User: The target is a tetratricopeptide repeat family protein from Piscirickettsia salmonis.

Target sequence: MPKKIFVFDIDETLLTCPAFHDGLSIINDVPREVSHFCVYGESYEPSYTINREKIAVLMQAILSNNDEIAFVTAGNCSKQEIQFFCGVEYGINLPEDFCFYNKAQYKVYNLREIAAKYNAQYEDVILIDNCKCHTQSASRSGFSAIRADTNNIPLNNDPYDVSST

Starting minibinder: MIKTGPDEEDMEELFEILLKSLLKNEEYKNAKKSGASKKEIYNIILKHVKKFKKQQKKQGIEISASELRYLFNRLRKELQ

The two are predicted to dock like this:
């Protein structure tokens, strides 16, 4: 079975910063008890974990299936910060060699590098990203993409189930 | 499709406009000259980016919160 590589965006996909939302209340999608322990870069604006339970279930299933978790972010998050965040918020321990790219400008370049590392077909590299331009660019380049916006992660019941897409 | 947000090429153009306008922002220039803290610079950039969103909306360009955060993070990378 070909290995799947799930490539996560970070900002506005795994966590949200209300300062960027004009006239919207995003707190409706974030539990009140959501911690802002993981405020990477600097603690100048609070951020809150979103869709914590759904993401935790997804990441645990990825690891249980011997598939890969990777990250591609335009932000400044460090590899150590996201590893710590995933441990705290999702209860998972990322393999020490997980692919991580920060300060990304054109995410398709990083997706091609990930595909090459795993000798994977582009369709088996799955970008999970809230940004419409990133998911559209990935899809045009032959990668799989799941749009995960701030108000709702459209990760239905099972992202391995093609009928849920 | 009812509305389309900026595509990838549009985001590049928006970034260039945003960067040029920030470099002309008097509050930003004064803060850099005076050796303002990283937090002060962060807040000035954030305020500028939020104003930019409002200005683009008046010109018919809707920038989502996720796109705005992308532009903000990219500005911080460029200005390091």

All structures and binding effects here are model predictions, and experiments might show otherwise.

The first candidate is F72→L, in helix 4 of the binder. The start has no reliable placement on the target, so F72 has no known partner. Is this bad news for binding?

Reply: Yes, predicted binding suffers. The candidate cannot be placed reliably either, so contacts offer no explanation. The start remains the reference.

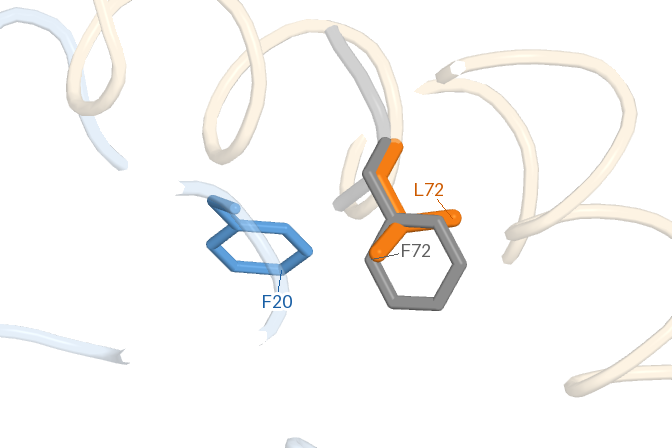
F72→L near target F20, with the old binder overlaid on the new pose, the old side chain gray, the new one orange and target residues blue. In every panel, a dashed line is a polar contact in that particular model; the discussion ignores those that don't recur across predictions.

User: E8 in helix 1 also has no known partner. Is E8→M predicted to strengthen or weaken binding?

Reply: Predicted to strengthen it greatly. The binder now settles into a definite position, with M8 against target Y106, C133 and H134. A flexible, nonpolar side chain probably suits this ring-and-sulfur patch better than a carboxylate. This becomes the reference.

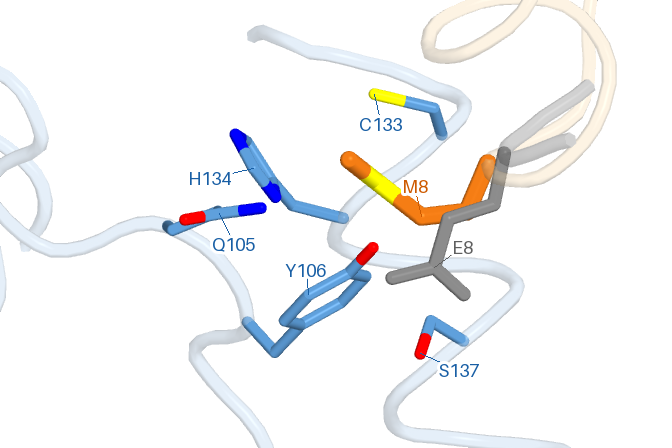
E8→M beside target Y106, C133 and H134.

User: Loop residue P6 grazes target C133 and Q136. R69 in helix 4 lies against target F20 and forms salt bridges with target D11 and E12. Does P6→F/R69→H weaken or strengthen the association?

Reply: Strengthens it, in the model, and both mutations are kept. F6 brushes target K132 and C133. H69 keeps the same neighbors, trading the salt bridges for a hydrogen bond to target E12. Elsewhere, binder E12 gains a hydrogen bond to target Q105, while binder T4 and S66 lose contact with target K132 and C131, respectively. Neither mutation can take sole credit.

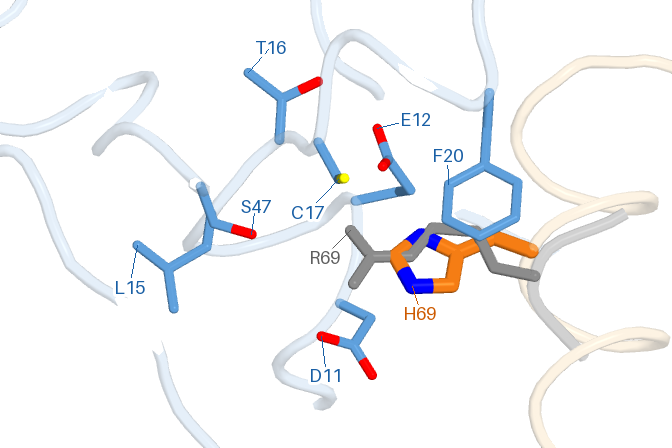
R69→H among target D11, E12 and F20.

User: F72 rests on target F20, and K77, also in helix 4, hydrogen-bonds to the backbone of target K103. Is F72→P/K77→E bad news?

Reply: Yes, predicted binding suffers badly, and the binder loses its defined position. Proline may disrupt the helix as well as removing an aromatic contact, though E77 could share the blame.

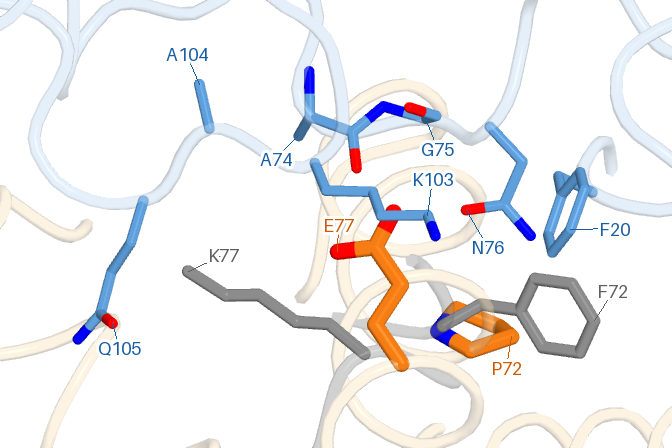
F72→P/K77→E overlaid on the earlier pose, near target F20 and K103.

User: K50 in helix 3 hydrogen-bonds to the backbone of target A19. Is K50→R predicted to strengthen or weaken binding?

Reply: Neither; predicted binding stays about the same, and the reference stands. Arginine, another long hydrogen-bond donor, makes the same bond, and binder S66 picks up contact with target E12.

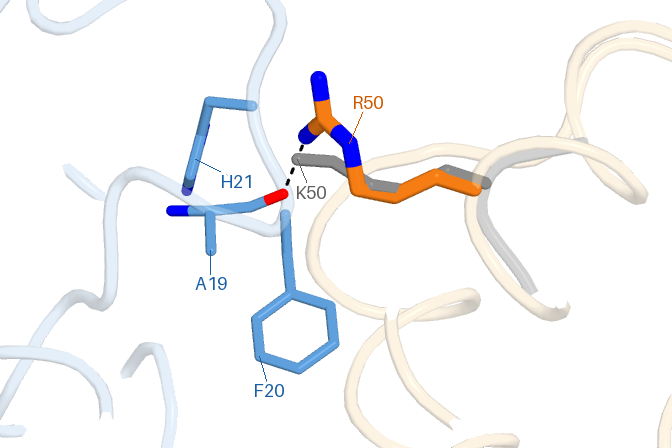
K50→R beside target A19 and F20.

User: S66 in helix 4 hydrogen-bonds to target N130. Does S66→T weaken or strengthen the association?

Reply: Weakens it sharply, by prediction, leaving no dependable placement. Threonine retains the hydroxyl, so its extra methyl may crowd the site or sit poorly in the helix.

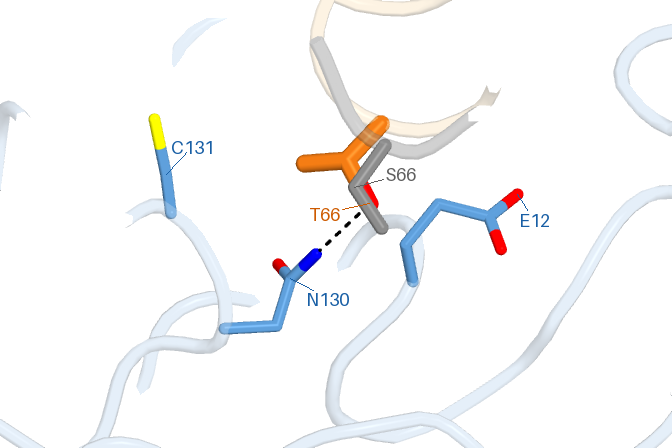
S66→T near target E12, N130 and C131.

User: Y42 in helix 3 lies along target S43, Y44 and E45, hydrogen-bonding to S43. Y70 in helix 4 contacts target A74 and H134. Is Y42→P/Y70→L bad news?

Reply: Yes, predicted binding drops. P42 only skims target E42 and Y44, while L70 meets target C131 and H134. Binder M8 loses target H134, although binder E12 gains a hydrogen bond to target Y106. Losing the broad tyrosine contact at position 42 is a plausible cause, but the mutations cannot be separated.

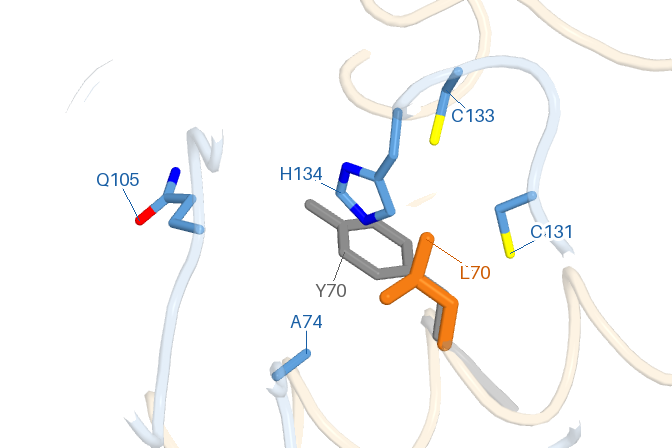
Y70→L among target A74, C131 and H134.

User: Binder E12, in helix 1, hydrogen-bonds to target Q105 and leans on target Y106. Is E12→S predicted to strengthen or weaken binding?

Reply: Neither; the prediction hardly moves, and the reference stays. Serine loses the bond and scarcely reaches Y106, suggesting those contacts contribute little.

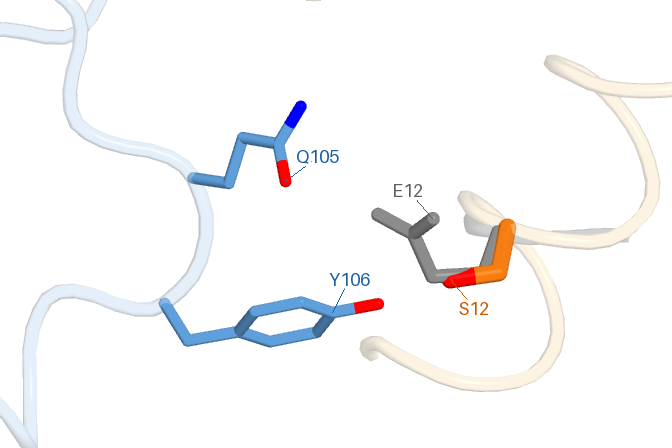
Binder E12→S beside target Q105 and Y106.

User: R74 in helix 4 sits against target Q105. Does R74→V weaken or strengthen the association?

Reply: Strengthens it in the prediction, giving a new reference. V74 still meets Q105, and binder Y70 gains a hydrogen bond to that residue's backbone. Binder E12 switches its bond from target Q105 to Y106, binder S66 meets target E12, and binder R76 loses a bond to target E42. The compact valine may let helix 4 seat better.

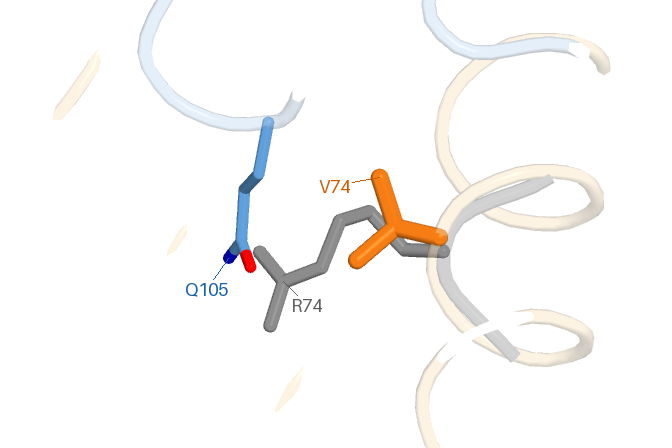
R74→V beside target Q105.

User: H69 contacts target D11, E12 and F20. N73, a helical turn away, hydrogen-bonds to target D11 and touches target A74 and G75. Is H69→W/N73→F bad news?

Reply: Yes, predicted binding suffers severely, with no trustworthy placement left. The large rings probably crowd this acidic site and cannot reproduce its hydrogen bonds, though either mutation might be responsible.

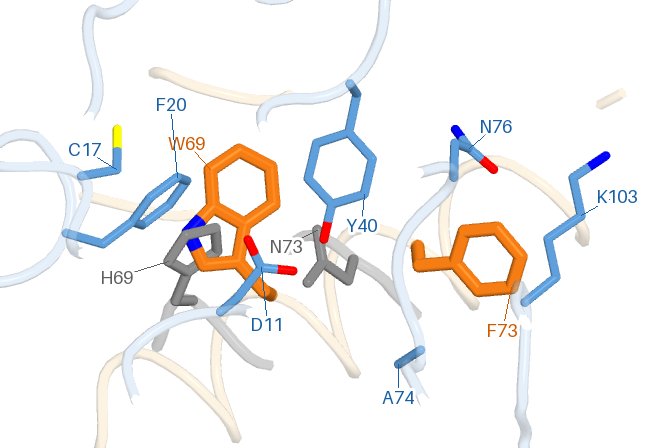
H69→W/N73→F near target D11, F20 and A74.

User: E9 in helix 1 just reaches target R140, and binder Y42 still lines target S43, Y44 and E45. Is E9→L/Y42→K predicted to strengthen or weaken binding?

Reply: Predicted to weaken it greatly, and the binder's position becomes uncertain. Losing the tyrosine ring or the negative charge near R140 could each matter.

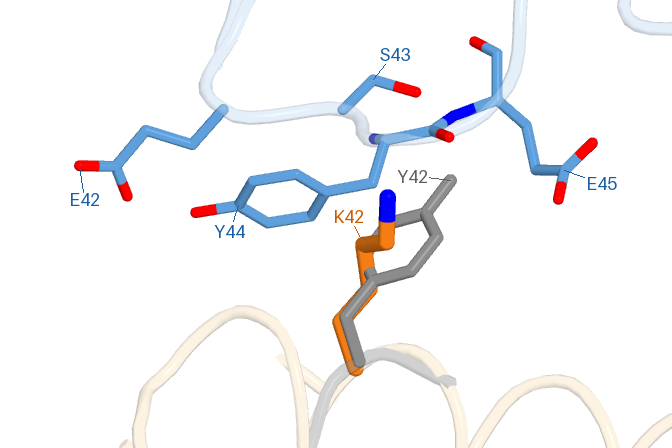
Y42→K overlaid on the earlier pose, beside target S43, Y44 and E45.

User: In this reference F72 rests on target F20. Does F72→L weaken or strengthen the association here?

Reply: Weakens it markedly in the model, which no longer places the binder reliably. Leucine is hydrophobic and comfortable in helices, so phenylalanine's size or aromatic face seems to matter.

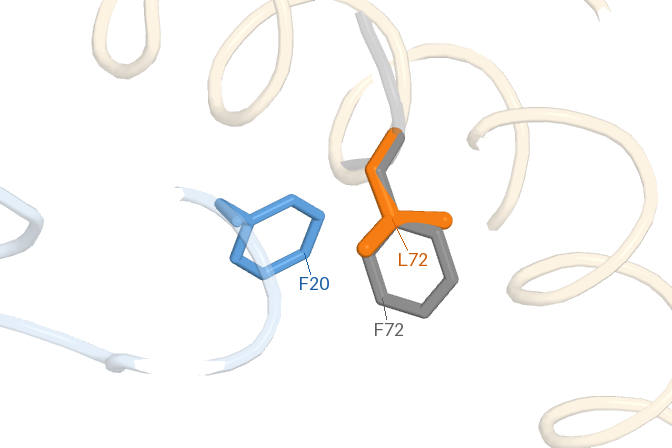
F72→L overlaid on the earlier pose, beside target F20.

User: Binder E9 has only its faint contact with target R140. Is E9→Y bad news?

Reply: Yes, predicted binding falls steeply and no clear placement survives. So slight a contact hardly explains this. Both candidates lacking E9 fare badly, so its charge may help at a distance.

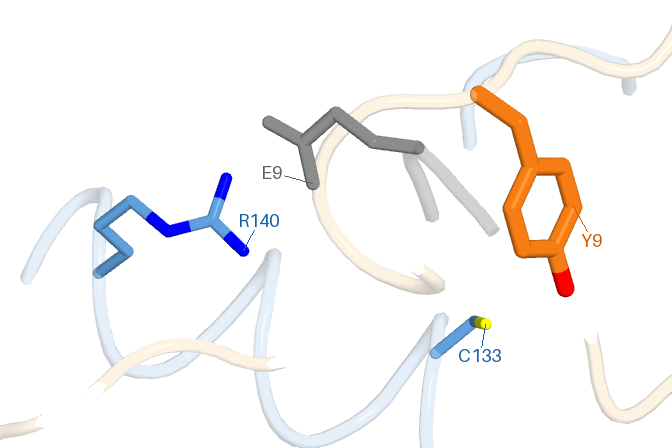
E9→Y near target C133 and R140.

User: K50 now only brushes target A19, and R76 in helix 4 grazes target G41, E42 and N76. Is K50→L/R76→N predicted to strengthen or weaken binding?

Reply: Predicted to weaken it greatly. L50 reaches target F20, but binder N76 finds no lasting partner, and binder Y42 loses target E45. Removing positive charges that face an acidic surface may be the cost.

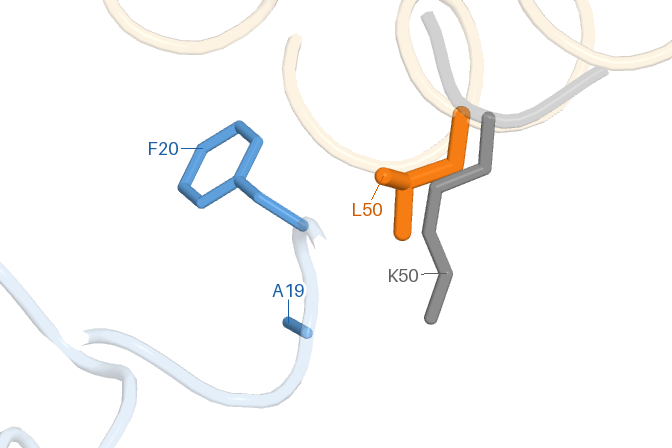
K50→L beside target A19 and F20.

User: Binder E12 hydrogen-bonds to target Y106, and terminal Q80 skims target N76 and K103. Does E12→D/Q80→E weaken or strengthen the association?

Reply: Does neither, by prediction, so neither mutation is kept. D12 preserves the bond, and E80 forms a salt bridge with target K103. A bridge at a chain end may be too exposed to add much.

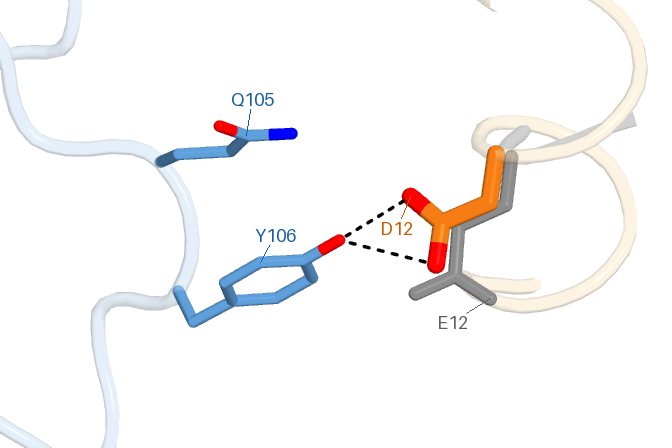
Binder E12→D beside target Q105 and Y106.

User: H69 hydrogen-bonds to target E12 and touches target D11 and F20. Is H69→R bad news?

Reply: Yes, predicted binding declines, even though arginine restores the salt bridges to target D11 and E12 and adds a hydrogen bond to target S47. Contacts alone do not explain that; histidine may fit with less strain or a smaller cost for burying charge.

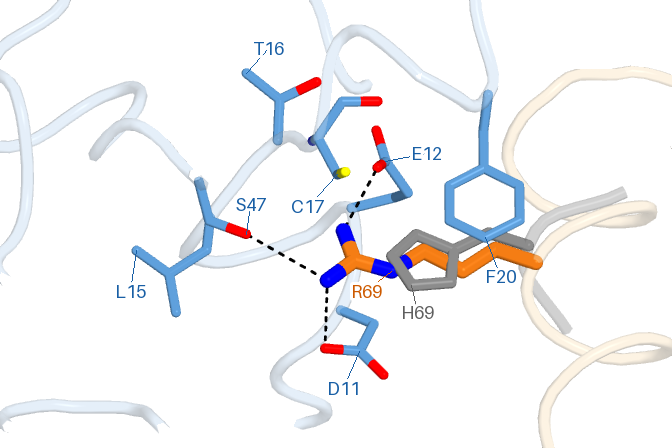
H69→R among target D11, E12, F20 and S47.

User: K50 lightly touches target A19, and K77 hydrogen-bonds to the backbone of target K103. Is K50→R/K77→N predicted to strengthen or weaken binding?

Reply: Predicted to strengthen it, making this the reference. R50 bonds to the backbone of target A19. N77 bonds to the backbone of target A74 while staying against K103, and binder R76 regains its backbone bond to target E42. Asparagine may ease repulsion from K103. K50→R alone was neutral, which hints at N77, but that was on an earlier reference.

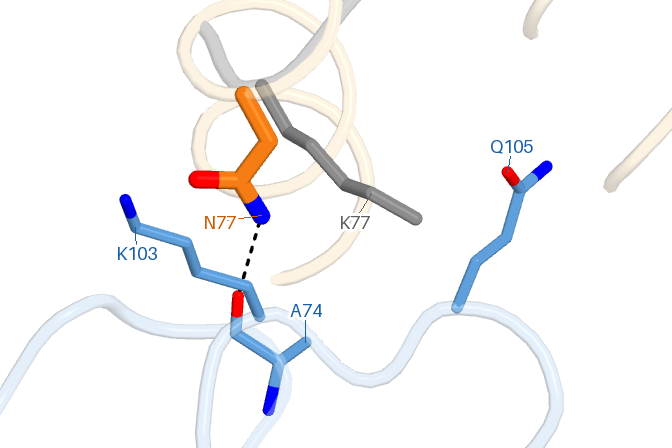
K77→N among target A74, K103 and Q105.

User: M1 has no persistent target contact, and A65 in helix 4 sits against target F20 and H21. Does M1→E/A65→P weaken or strengthen the association?

Reply: Does neither in the model, and the reference holds. E1 stays free, and P65 keeps alanine's partners, perhaps because proline is tolerated near the start of a helix.

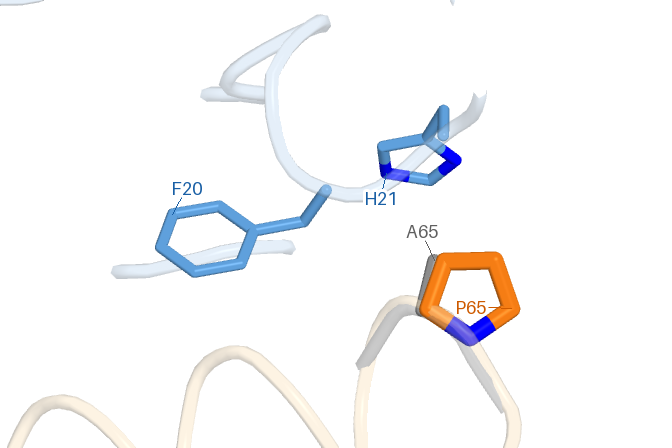
A65→P beside target F20 and H21.

User: Which design is best overall, and what does this target want?

Reply: The best carries P6→F/E8→M/K50→R/R69→H/R74→V/K77→N and is predicted to bind far better than the start, with a confidently modelled interface.

Its sequence: MIKTGFDMEDMEELFEILLKSLLKNEEYKNAKKSGASKKEIYNIILKHVRKFKKQQKKQGIEISASELHYLFNVLRNELQ

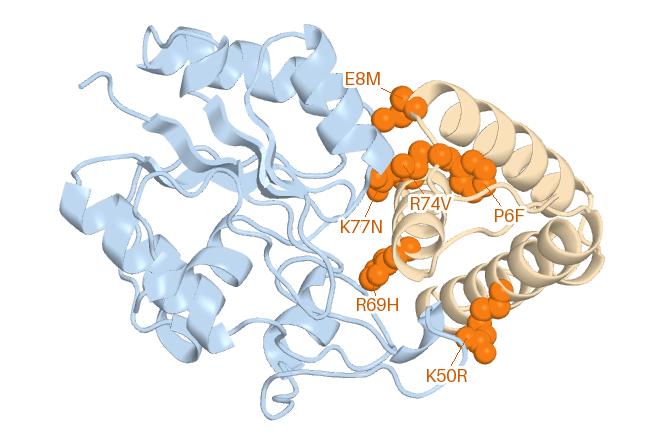
The final complex, with the target pale blue, the binder pale orange and side chains that differ from the start as orange spheres.

The predictions favor methionine at binder position 8, against target Y106 and C133, and a hydrophobic cluster of binder L46, A65, L68 and F72 around target F20, with phenylalanine preferred to leucine at 72. Along helix 4 they favor small S66 at target N130, histidine over arginine at 69, and compact V74 at target Q105. With less certain individual credit, they favor binder N73 at target D11, N77 at target A74, tyrosines at 42 and 70, and positive side chains at 50 and 76.

Binder position 12 tolerates shorter polar residues, and the chain ends seem forgiving. The predictions argue against threonine at 66, replacing binder E9 with leucine or tyrosine, putting bulky rings at both 69 and 73, and proline in the middle of helix 4. Nor does an extra salt bridge necessarily improve predicted binding.